Student: The target is a bacterial DNA-binding transcriptional regulator of the MarR family. Its sequence is: MRKKQNLEPSHLKSHLKSHLGYHLRVVSNAVSHSFAGKLATLDVTVAEWVILREMYSYDTNTSPSVVAEITGLSRGAVSKLIDRLLNKGLVSRQEASEDRRYQEIKLTKEGLRLVPKLSLIADENDFAFFSLLSKSEKDELRKILVKLAETHKLNLNPIE

The starting design is a 63-residue minibinder: MEITNELIKKFQAVLYQVLDGNEEAVTQLTAEELIALRDYYREEGNPFMAGQAQFLLEALRAR

Computed backbone of the complex, before any changes:
Amino acid sequence: MRKKQNLEPSHLKSHLKSHLGYHLRVVSNAVSHSFAGKLATLDVTVAEWVILREMYSYDTNTSPSVVAEITGLSRGAVSKLIDRLLNKGLVSRQEASEDRRYQEIKLTKEGLRLVPKLSLIADENDFAFFSLLSKSEKDELRKILVKLAETHKLNLNPIE
Amino acid sequence: MEITNELIKKFQAVLYQVLDGNEEAVTQLTAEELIALRDYYREEGNPFMAGQAQFLLEALRAR
């Protein structure tokens, strides 16, 4: 049973800002919001980008079940995202069976052309937020964040 | 060669133009600059952008 803290509102606000998690959230929210806005100009959501990036990185056909495992999304959410990508002409379906859950999917020519542009947007967004840091500062920050993610076994493919 | 923020911005702008079909834009960068950018992105752990620098280098050399 946690004890009730007896803090005034101003002291609680000051205490919250002393936490590293507060500062990480402030920066992460700004980075993520900016990125989502840039992707939207190309009619792509962050969740769709993660799927397209994974498909491009492996340069192979895949399936909805593989996508769900890699992204950590439910099978239903992945099915809806793939349908959106199909409707946008970025992904195509190859039937390996009558069950849609086992059908192979691949990037179309338009998808293959688009992913490098989305990757450039991702790089530009990261540069916009972190280029003011020295190389040494960026390297140390990356090392710290990777260490935390690995130690806590966090998902290395965030979609939001 | 030193990788400056100005060089990175120039690379990003040129890459945008080439990906949009303006292949002539690649001539705004030198082979030396593209090699340095490729090596920079490799060191940063960014194989995607390193590959894009290599793509531009190959496009420049094919001209």

Where does it sit on the target?

Tutor: On a mostly helical surface, where the target's nonpolar Pro116, Leu120 and Phe127 lie among charged Lys117, Asp123 and Glu124. The site also takes in Arg53, Tyr56 and Arg142. All the structures and outcomes here are computed predictions, with no measurements behind them.

Student: Does Tyr16→Arg, in the binder's first helix, weaken the interaction?

Tutor: No, it is predicted to tighten greatly. Tyrosine rests against the target's Leu120. Arginine keeps that contact and adds a salt bridge to the target's Glu124, probably because it combines a long hydrocarbon stem with a positive tip. Elsewhere, binder Tyr41 settles against the target's Asp123, while binder Asn46 loses its hydrogen bond to it. This becomes the best design so far.

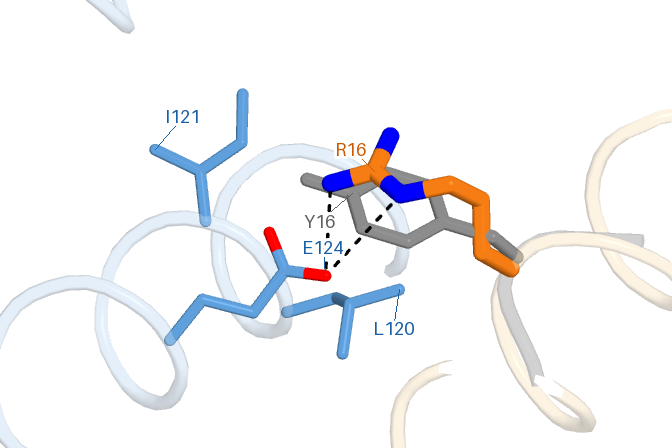
Tyr16→Arg, with the old side chain in gray, the new one in orange and target residues Leu120, Ile121 and Glu124 in blue. Throughout, dashed lines are the polar contacts of just the one model drawn; the description keeps to bonds found in a majority of the models.

Student: Where does Gln12→Arg land relative to that design?

Tutor: Far below it in the predictions. Gln12, in the first helix, touches the target's Leu120 and Glu124 and hydrogen-bonds to Asp123. Arginine forms a salt bridge with Asp123 and reaches Phe127, but leaves Glu124, and binder Leu15 loses contact with Leu120. The new charge pair apparently cannot make up for a poorer fit.

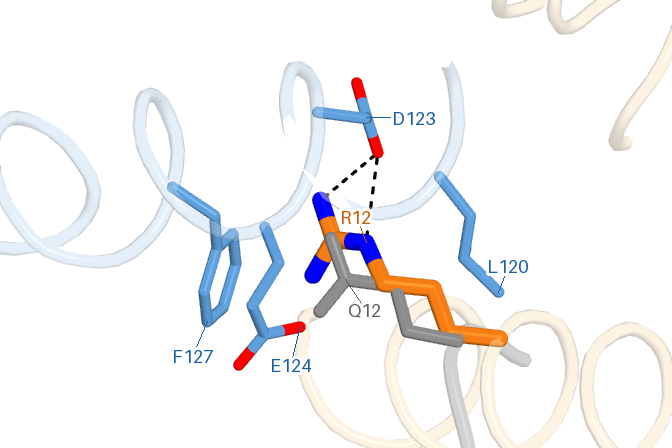
Gln12→Arg beside target residues Leu120, Asp123, Glu124 and Phe127.

Student: How would you categorise Glu43→Arg: affinity-enhancing, affinity-reducing or affinity-neutral?

Tutor: Affinity-reducing, as modelled. The glutamate, in the binder's third helix, only grazes the target's Lys135, and arginine finds no lasting partner. A positive charge near that lysine may be unfavorable, but the contacts explain little.

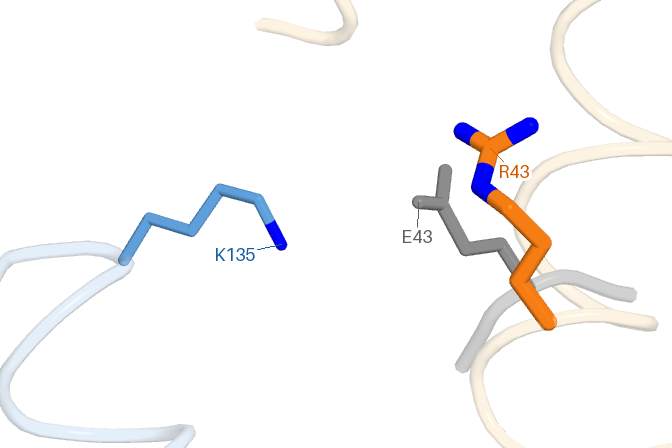
Glu43→Arg with the target's Lys135.

Student: What is the expected binding outcome of Phe55→Lys?

Tutor: Probably improved binding. Phenylalanine at this position in the fourth helix has no stable contact with the target, whereas lysine hydrogen-bonds to the target's Tyr56. A flexible polar side chain may suit this edge of the interface better than an unused ring. Lys55 is carried forward with Arg16.

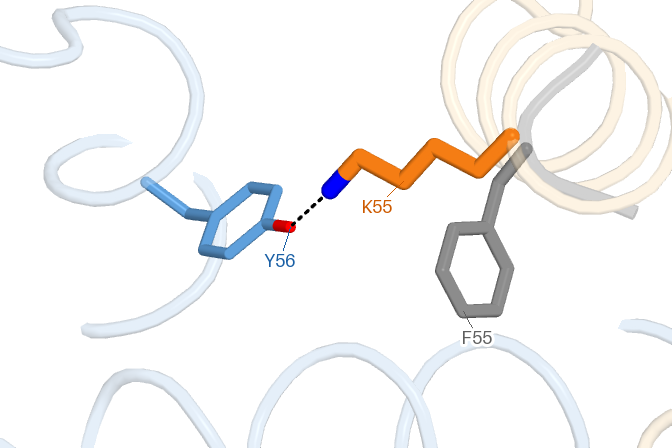
Phe55→Lys with the target's Tyr56.

Student: Any binding penalty from Asn46→Tyr?

Tutor: Yes, a large predicted penalty. Asn46 sits in a binder loop and now just brushes the target's Asp123. Tyrosine presses against Asp123 and Asp126 and hydrogen-bonds to the latter. Those added contacts do not explain the drop, though covering carboxylates with a bulky ring could cost them favorable interactions with water.

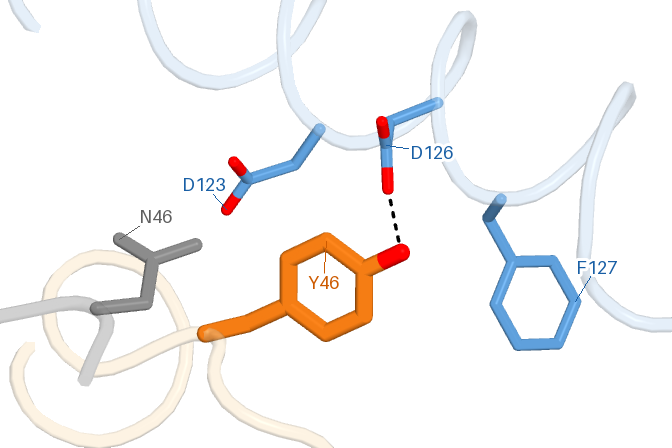
Asn46→Tyr near target residues Asp123, Asp126 and Phe127.

Student: Does Gln12→Leu loosen the binder's hold?

Tutor: Yes, the computed interaction is much weaker. Leucine lies against the target's Leu120, Glu124 and Phe127, but cannot hydrogen-bond to Asp123. Binder Tyr41 also loses its hold on Asp123, and binder Met49 comes away from Leu120, although Asn46 regains its bond to Asp123. Taken with the arginine design, this suggests that the position needs both glutamine's size and its neutral amide.

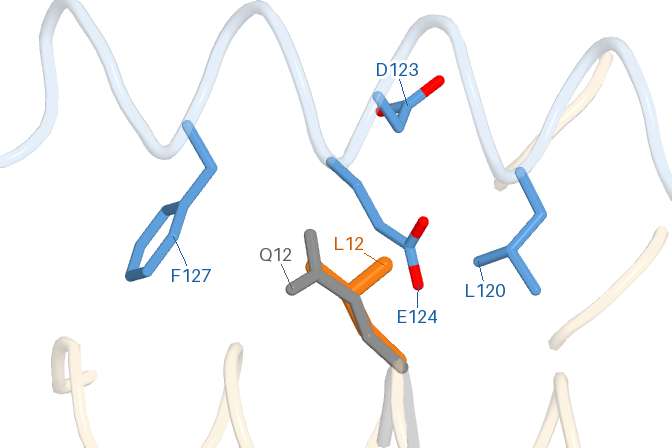
Gln12→Leu among target residues Leu120, Asp123, Glu124 and Phe127.

Student: Where does Leu19→Val stand against the best design so far?

Tutor: It is predicted to fall far below. Leu19, in the first helix, spans the target's Pro116 and Lys117. Valine touches only Lys117, and binder Met49 loses its contact with the target's Leu120. Being a carbon shorter, valine seems unable to reach the proline ring.

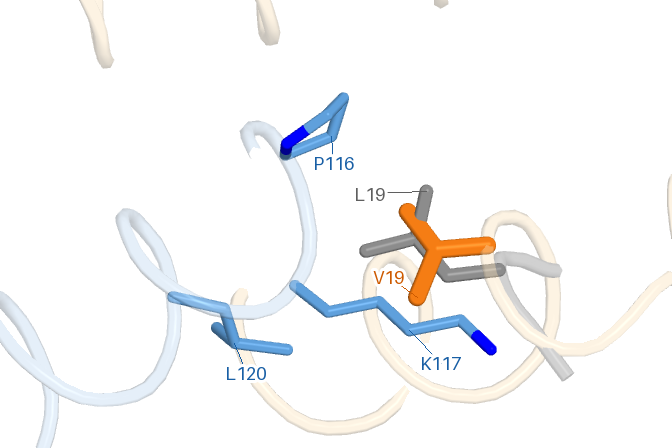
Leu19→Val with target residues Pro116, Lys117 and Leu120.

Student: Is Arg16→Tyr affinity-enhancing, affinity-reducing or neutral?

Tutor: Strongly affinity-reducing, by prediction. Restoring the starting residue preserves the packing against the target's Leu120 but removes the salt bridge to Glu124. The earlier shifts of binder Tyr41 and Asn46 reverse as well. Arginine's advantage therefore holds with Lys55 present.

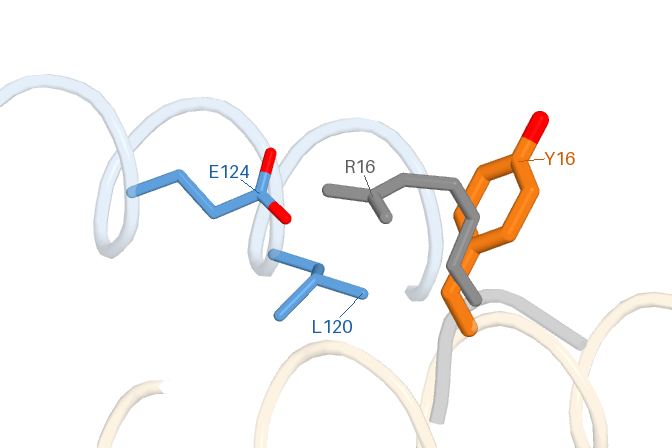
Arg16→Tyr beside the target's Leu120 and Glu124.

Student: What should we expect from Glu44→Gln?

Tutor: Probably unchanged binding. Glu44, in the third helix, forms a salt bridge with the target's Arg142 but also sits near its negatively charged Asp139. Glutamine avoids that like-charge pairing and hydrogen-bonds to Arg142, so the loss and the relief may cancel. Glu44 stays.

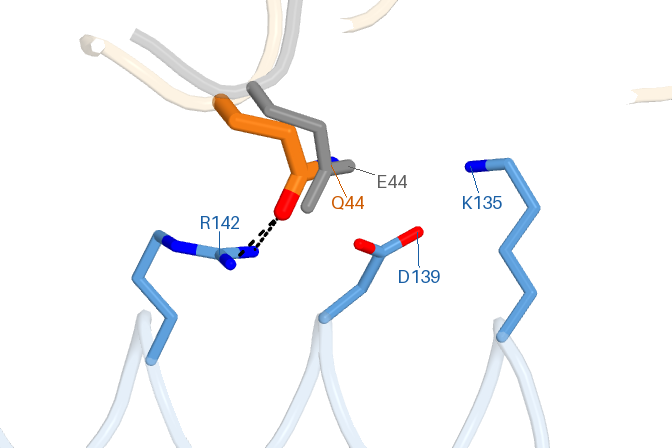
Glu44→Gln with target residues Lys135, Asp139 and Arg142.

Student: Does Lys9→Phe carry a binding penalty?

Tutor: Yes, a penalty is predicted. Both side chains lean on the target's Phe127 from the first helix, and with phenylalanine present binder Gln12 touches that ring too. The contacts give no clear reason for the decline. Lysine's stem already supplies nonpolar surface, so an aromatic replacement may have little to add.

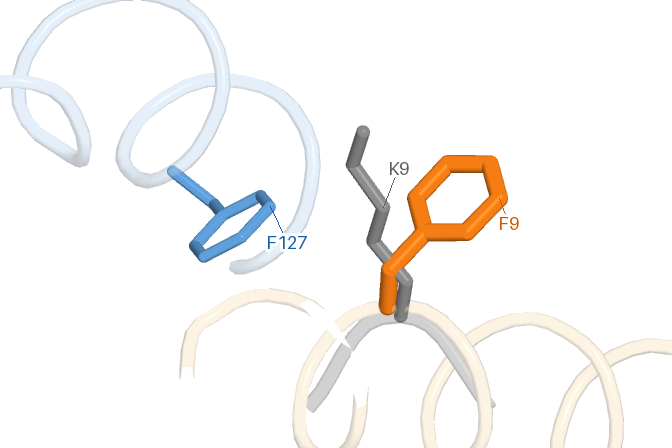
Lys9→Phe next to the target's Phe127.

Student: Does Leu19→Gln weaken the interaction?

Tutor: Yes, it weakens the modelled interaction. Glutamine still touches the target's Lys117, but trades packing against Pro116 for a hydrogen bond to its backbone. The salt bridge from binder Asp20 to Lys117 also disappears. A polar bond appears to be a poor replacement for leucine's nonpolar fit.

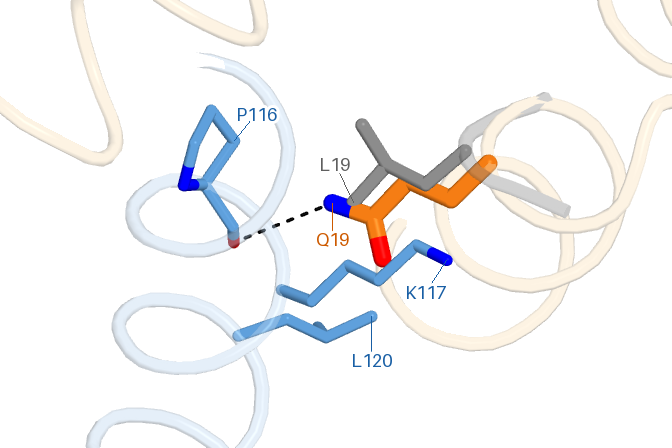
Leu19→Gln near target residues Pro116, Lys117 and Leu120.

Student: Where does Met49→Arg land relative to the best design so far?

Tutor: Far below it in predicted binding. Met49, in the fourth helix, lies against the target's Leu120 and Asp123. Arginine keeps the Leu120 contact, hydrogen-bonds to Ser119 and forms a salt bridge with Asp123. However, binder Gln12 and Tyr41 both lose their hydrogen bonds to Asp123, and Tyr41 loses its packing there. Arginine seems to displace partners worth more than its own bonds.

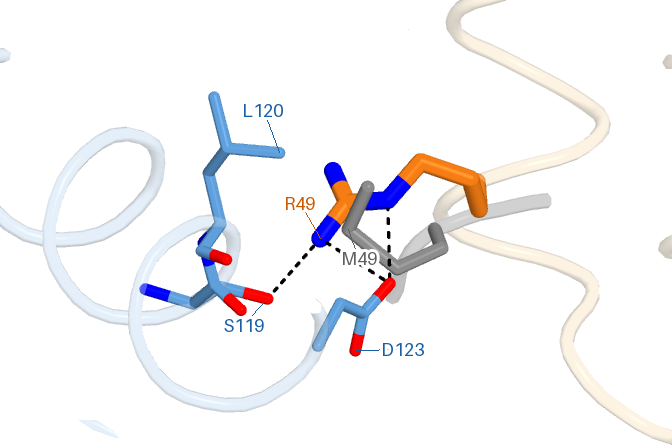
Met49→Arg with target residues Ser119, Leu120 and Asp123.

Student: Which category fits Glu44→Thr: enhancing, reducing or neutral?

Tutor: It is computed to be affinity-neutral. Threonine simply rests against the target's Arg142, with neither the salt bridge nor a negative charge near Asp139. As with glutamine, this suggests that the charge brings little net benefit. The best design so far keeps Glu44.

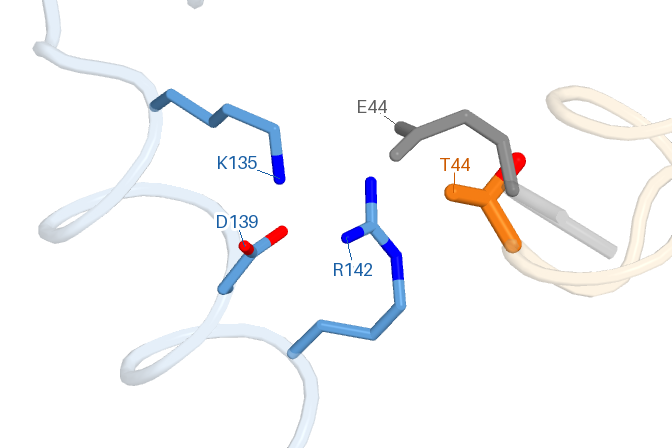
Glu44→Thr near target residues Lys135, Asp139 and Arg142.

Student: What is the expected outcome of Leu19→Tyr?

Tutor: Probably diminished binding. Tyrosine touches the target's Pro116 and Lys117, as leucine does, and extends to Leu120. Yet binder Met49 loses Leu120, and binder Asp20 loses its salt bridge to Lys117. The ring may be too bulky for its neighbors, which would make leucine the best match in size and chemistry among the residues tried.

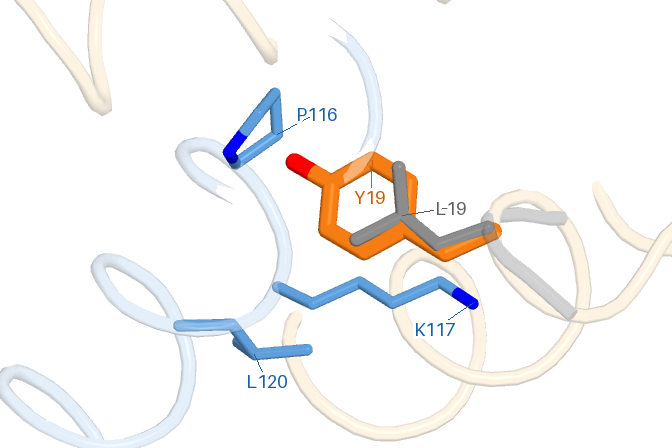
Leu19→Tyr beside target residues Pro116, Lys117 and Leu120.

Student: Any penalty from Arg16→Ser?

Tutor: Yes, a heavy one is predicted. Serine hardly reaches the target's Leu120 and makes no salt bridge with Glu124. Since tyrosine keeps the packing and still fares much worse than arginine, the charge pair is probably what sets arginine apart.

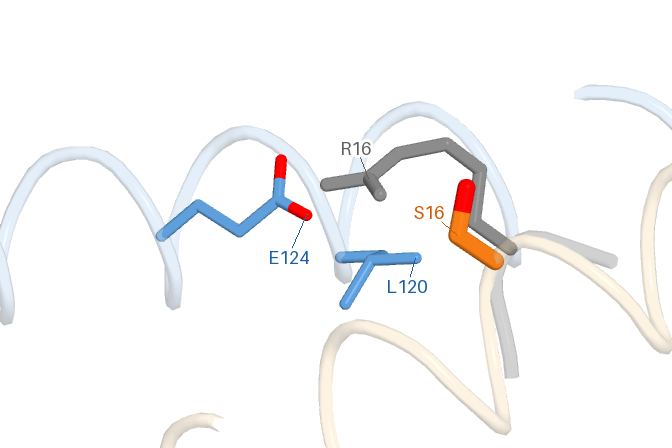
Arg16→Ser with the target's Leu120 and Glu124.

Student: Does Phe48→Ile weaken the interaction?

Tutor: No, the predicted interaction tightens. Phe48, in the fourth helix, contacts the target's Arg53 and Tyr56, and isoleucine keeps both while adding Ser119. Binder Gln52 now meets the target's Pro116, and binder Gln12 gains a hydrogen bond to the backbone of Asp123, although Asp20 loses its salt bridge to Lys117. The smaller, branched side chain may let the helices seat more closely. Ile48 joins Arg16 and Lys55 in the best design so far.

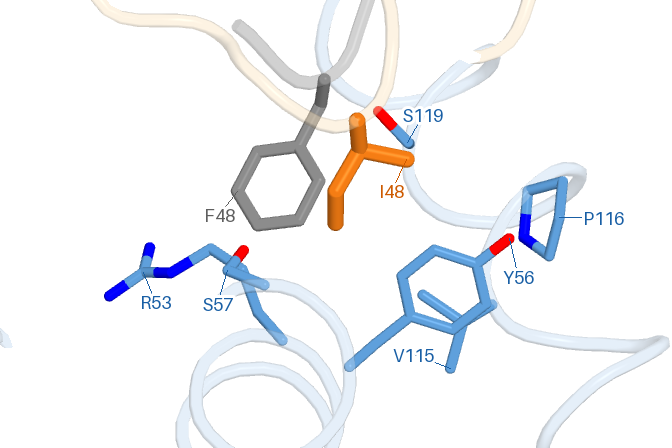
Phe48→Ile among target residues Arg53, Tyr56, Ser57, Val115, Pro116 and Ser119.

Student: How does Lys55→Gly compare with that design?

Tutor: It falls below it in the predictions. Lys55 by now only skims the target's Tyr56, and glycine makes no steady contact. So faint a contact hardly explains the difference. Glycine also tends to destabilize helices, so lysine may beat both it and phenylalanine by being at once polar and comfortable in a helix.

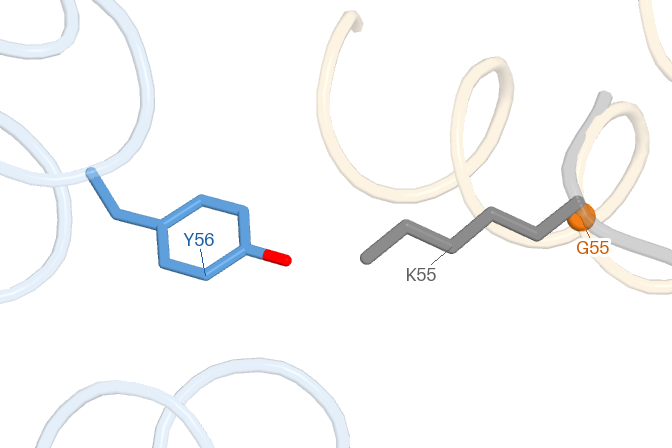
Lys55→Gly with the target's Tyr56.

Student: Which design ranks highest overall?

Tutor: The one carrying the substitutions Tyr16→Arg, Phe48→Ile and Phe55→Lys. It is predicted to bind far better than the starting design, and its interface is modelled with confidence. Its sequence is: MEITNELIKKFQAVLRQVLDGNEEAVTQLTAEELIALRDYYREEGNPIMAGQAQKLLEALRAR

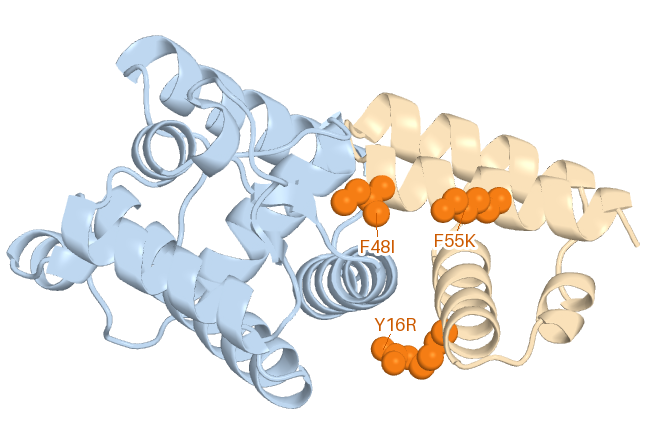
The whole final complex, with the target in pale blue, the binder in pale orange and the side chains that differ from the start as orange spheres.

Student: So what does this target want from a binder?

Tutor: The predictions favor close packing around the target's Leu120 and Pro116, with well-placed polar partners for Asp123 and Glu124. On the binder's first helix, that means a neutral amide at Gln12, a long positive side chain at Arg16 and a medium-sized nonpolar one at Leu19. Binder Asn5, Ile8 and Lys9 cover the target's Phe127, with lysine preferred to phenylalanine at position 9.

On the fourth helix, they favor compact, branched Ile48 and flexible, uncharged Met49, which leaves the target's Asp123 free to bond with binder Gln12 and Tyr41. At the binder's edges, lysine is preferred at position 55 and glutamate over arginine at 43, while 44 accepts glutamate, glutamine or threonine.

The predictions argue against losing the charge at binder position 16, shortening, enlarging or adding polarity to Leu19, and putting tyrosine at 46 or glycine at 55. They also disfavor arginine at 12 or 49, where a new salt bridge to the target's Asp123 comes at the expense of contacts already in place.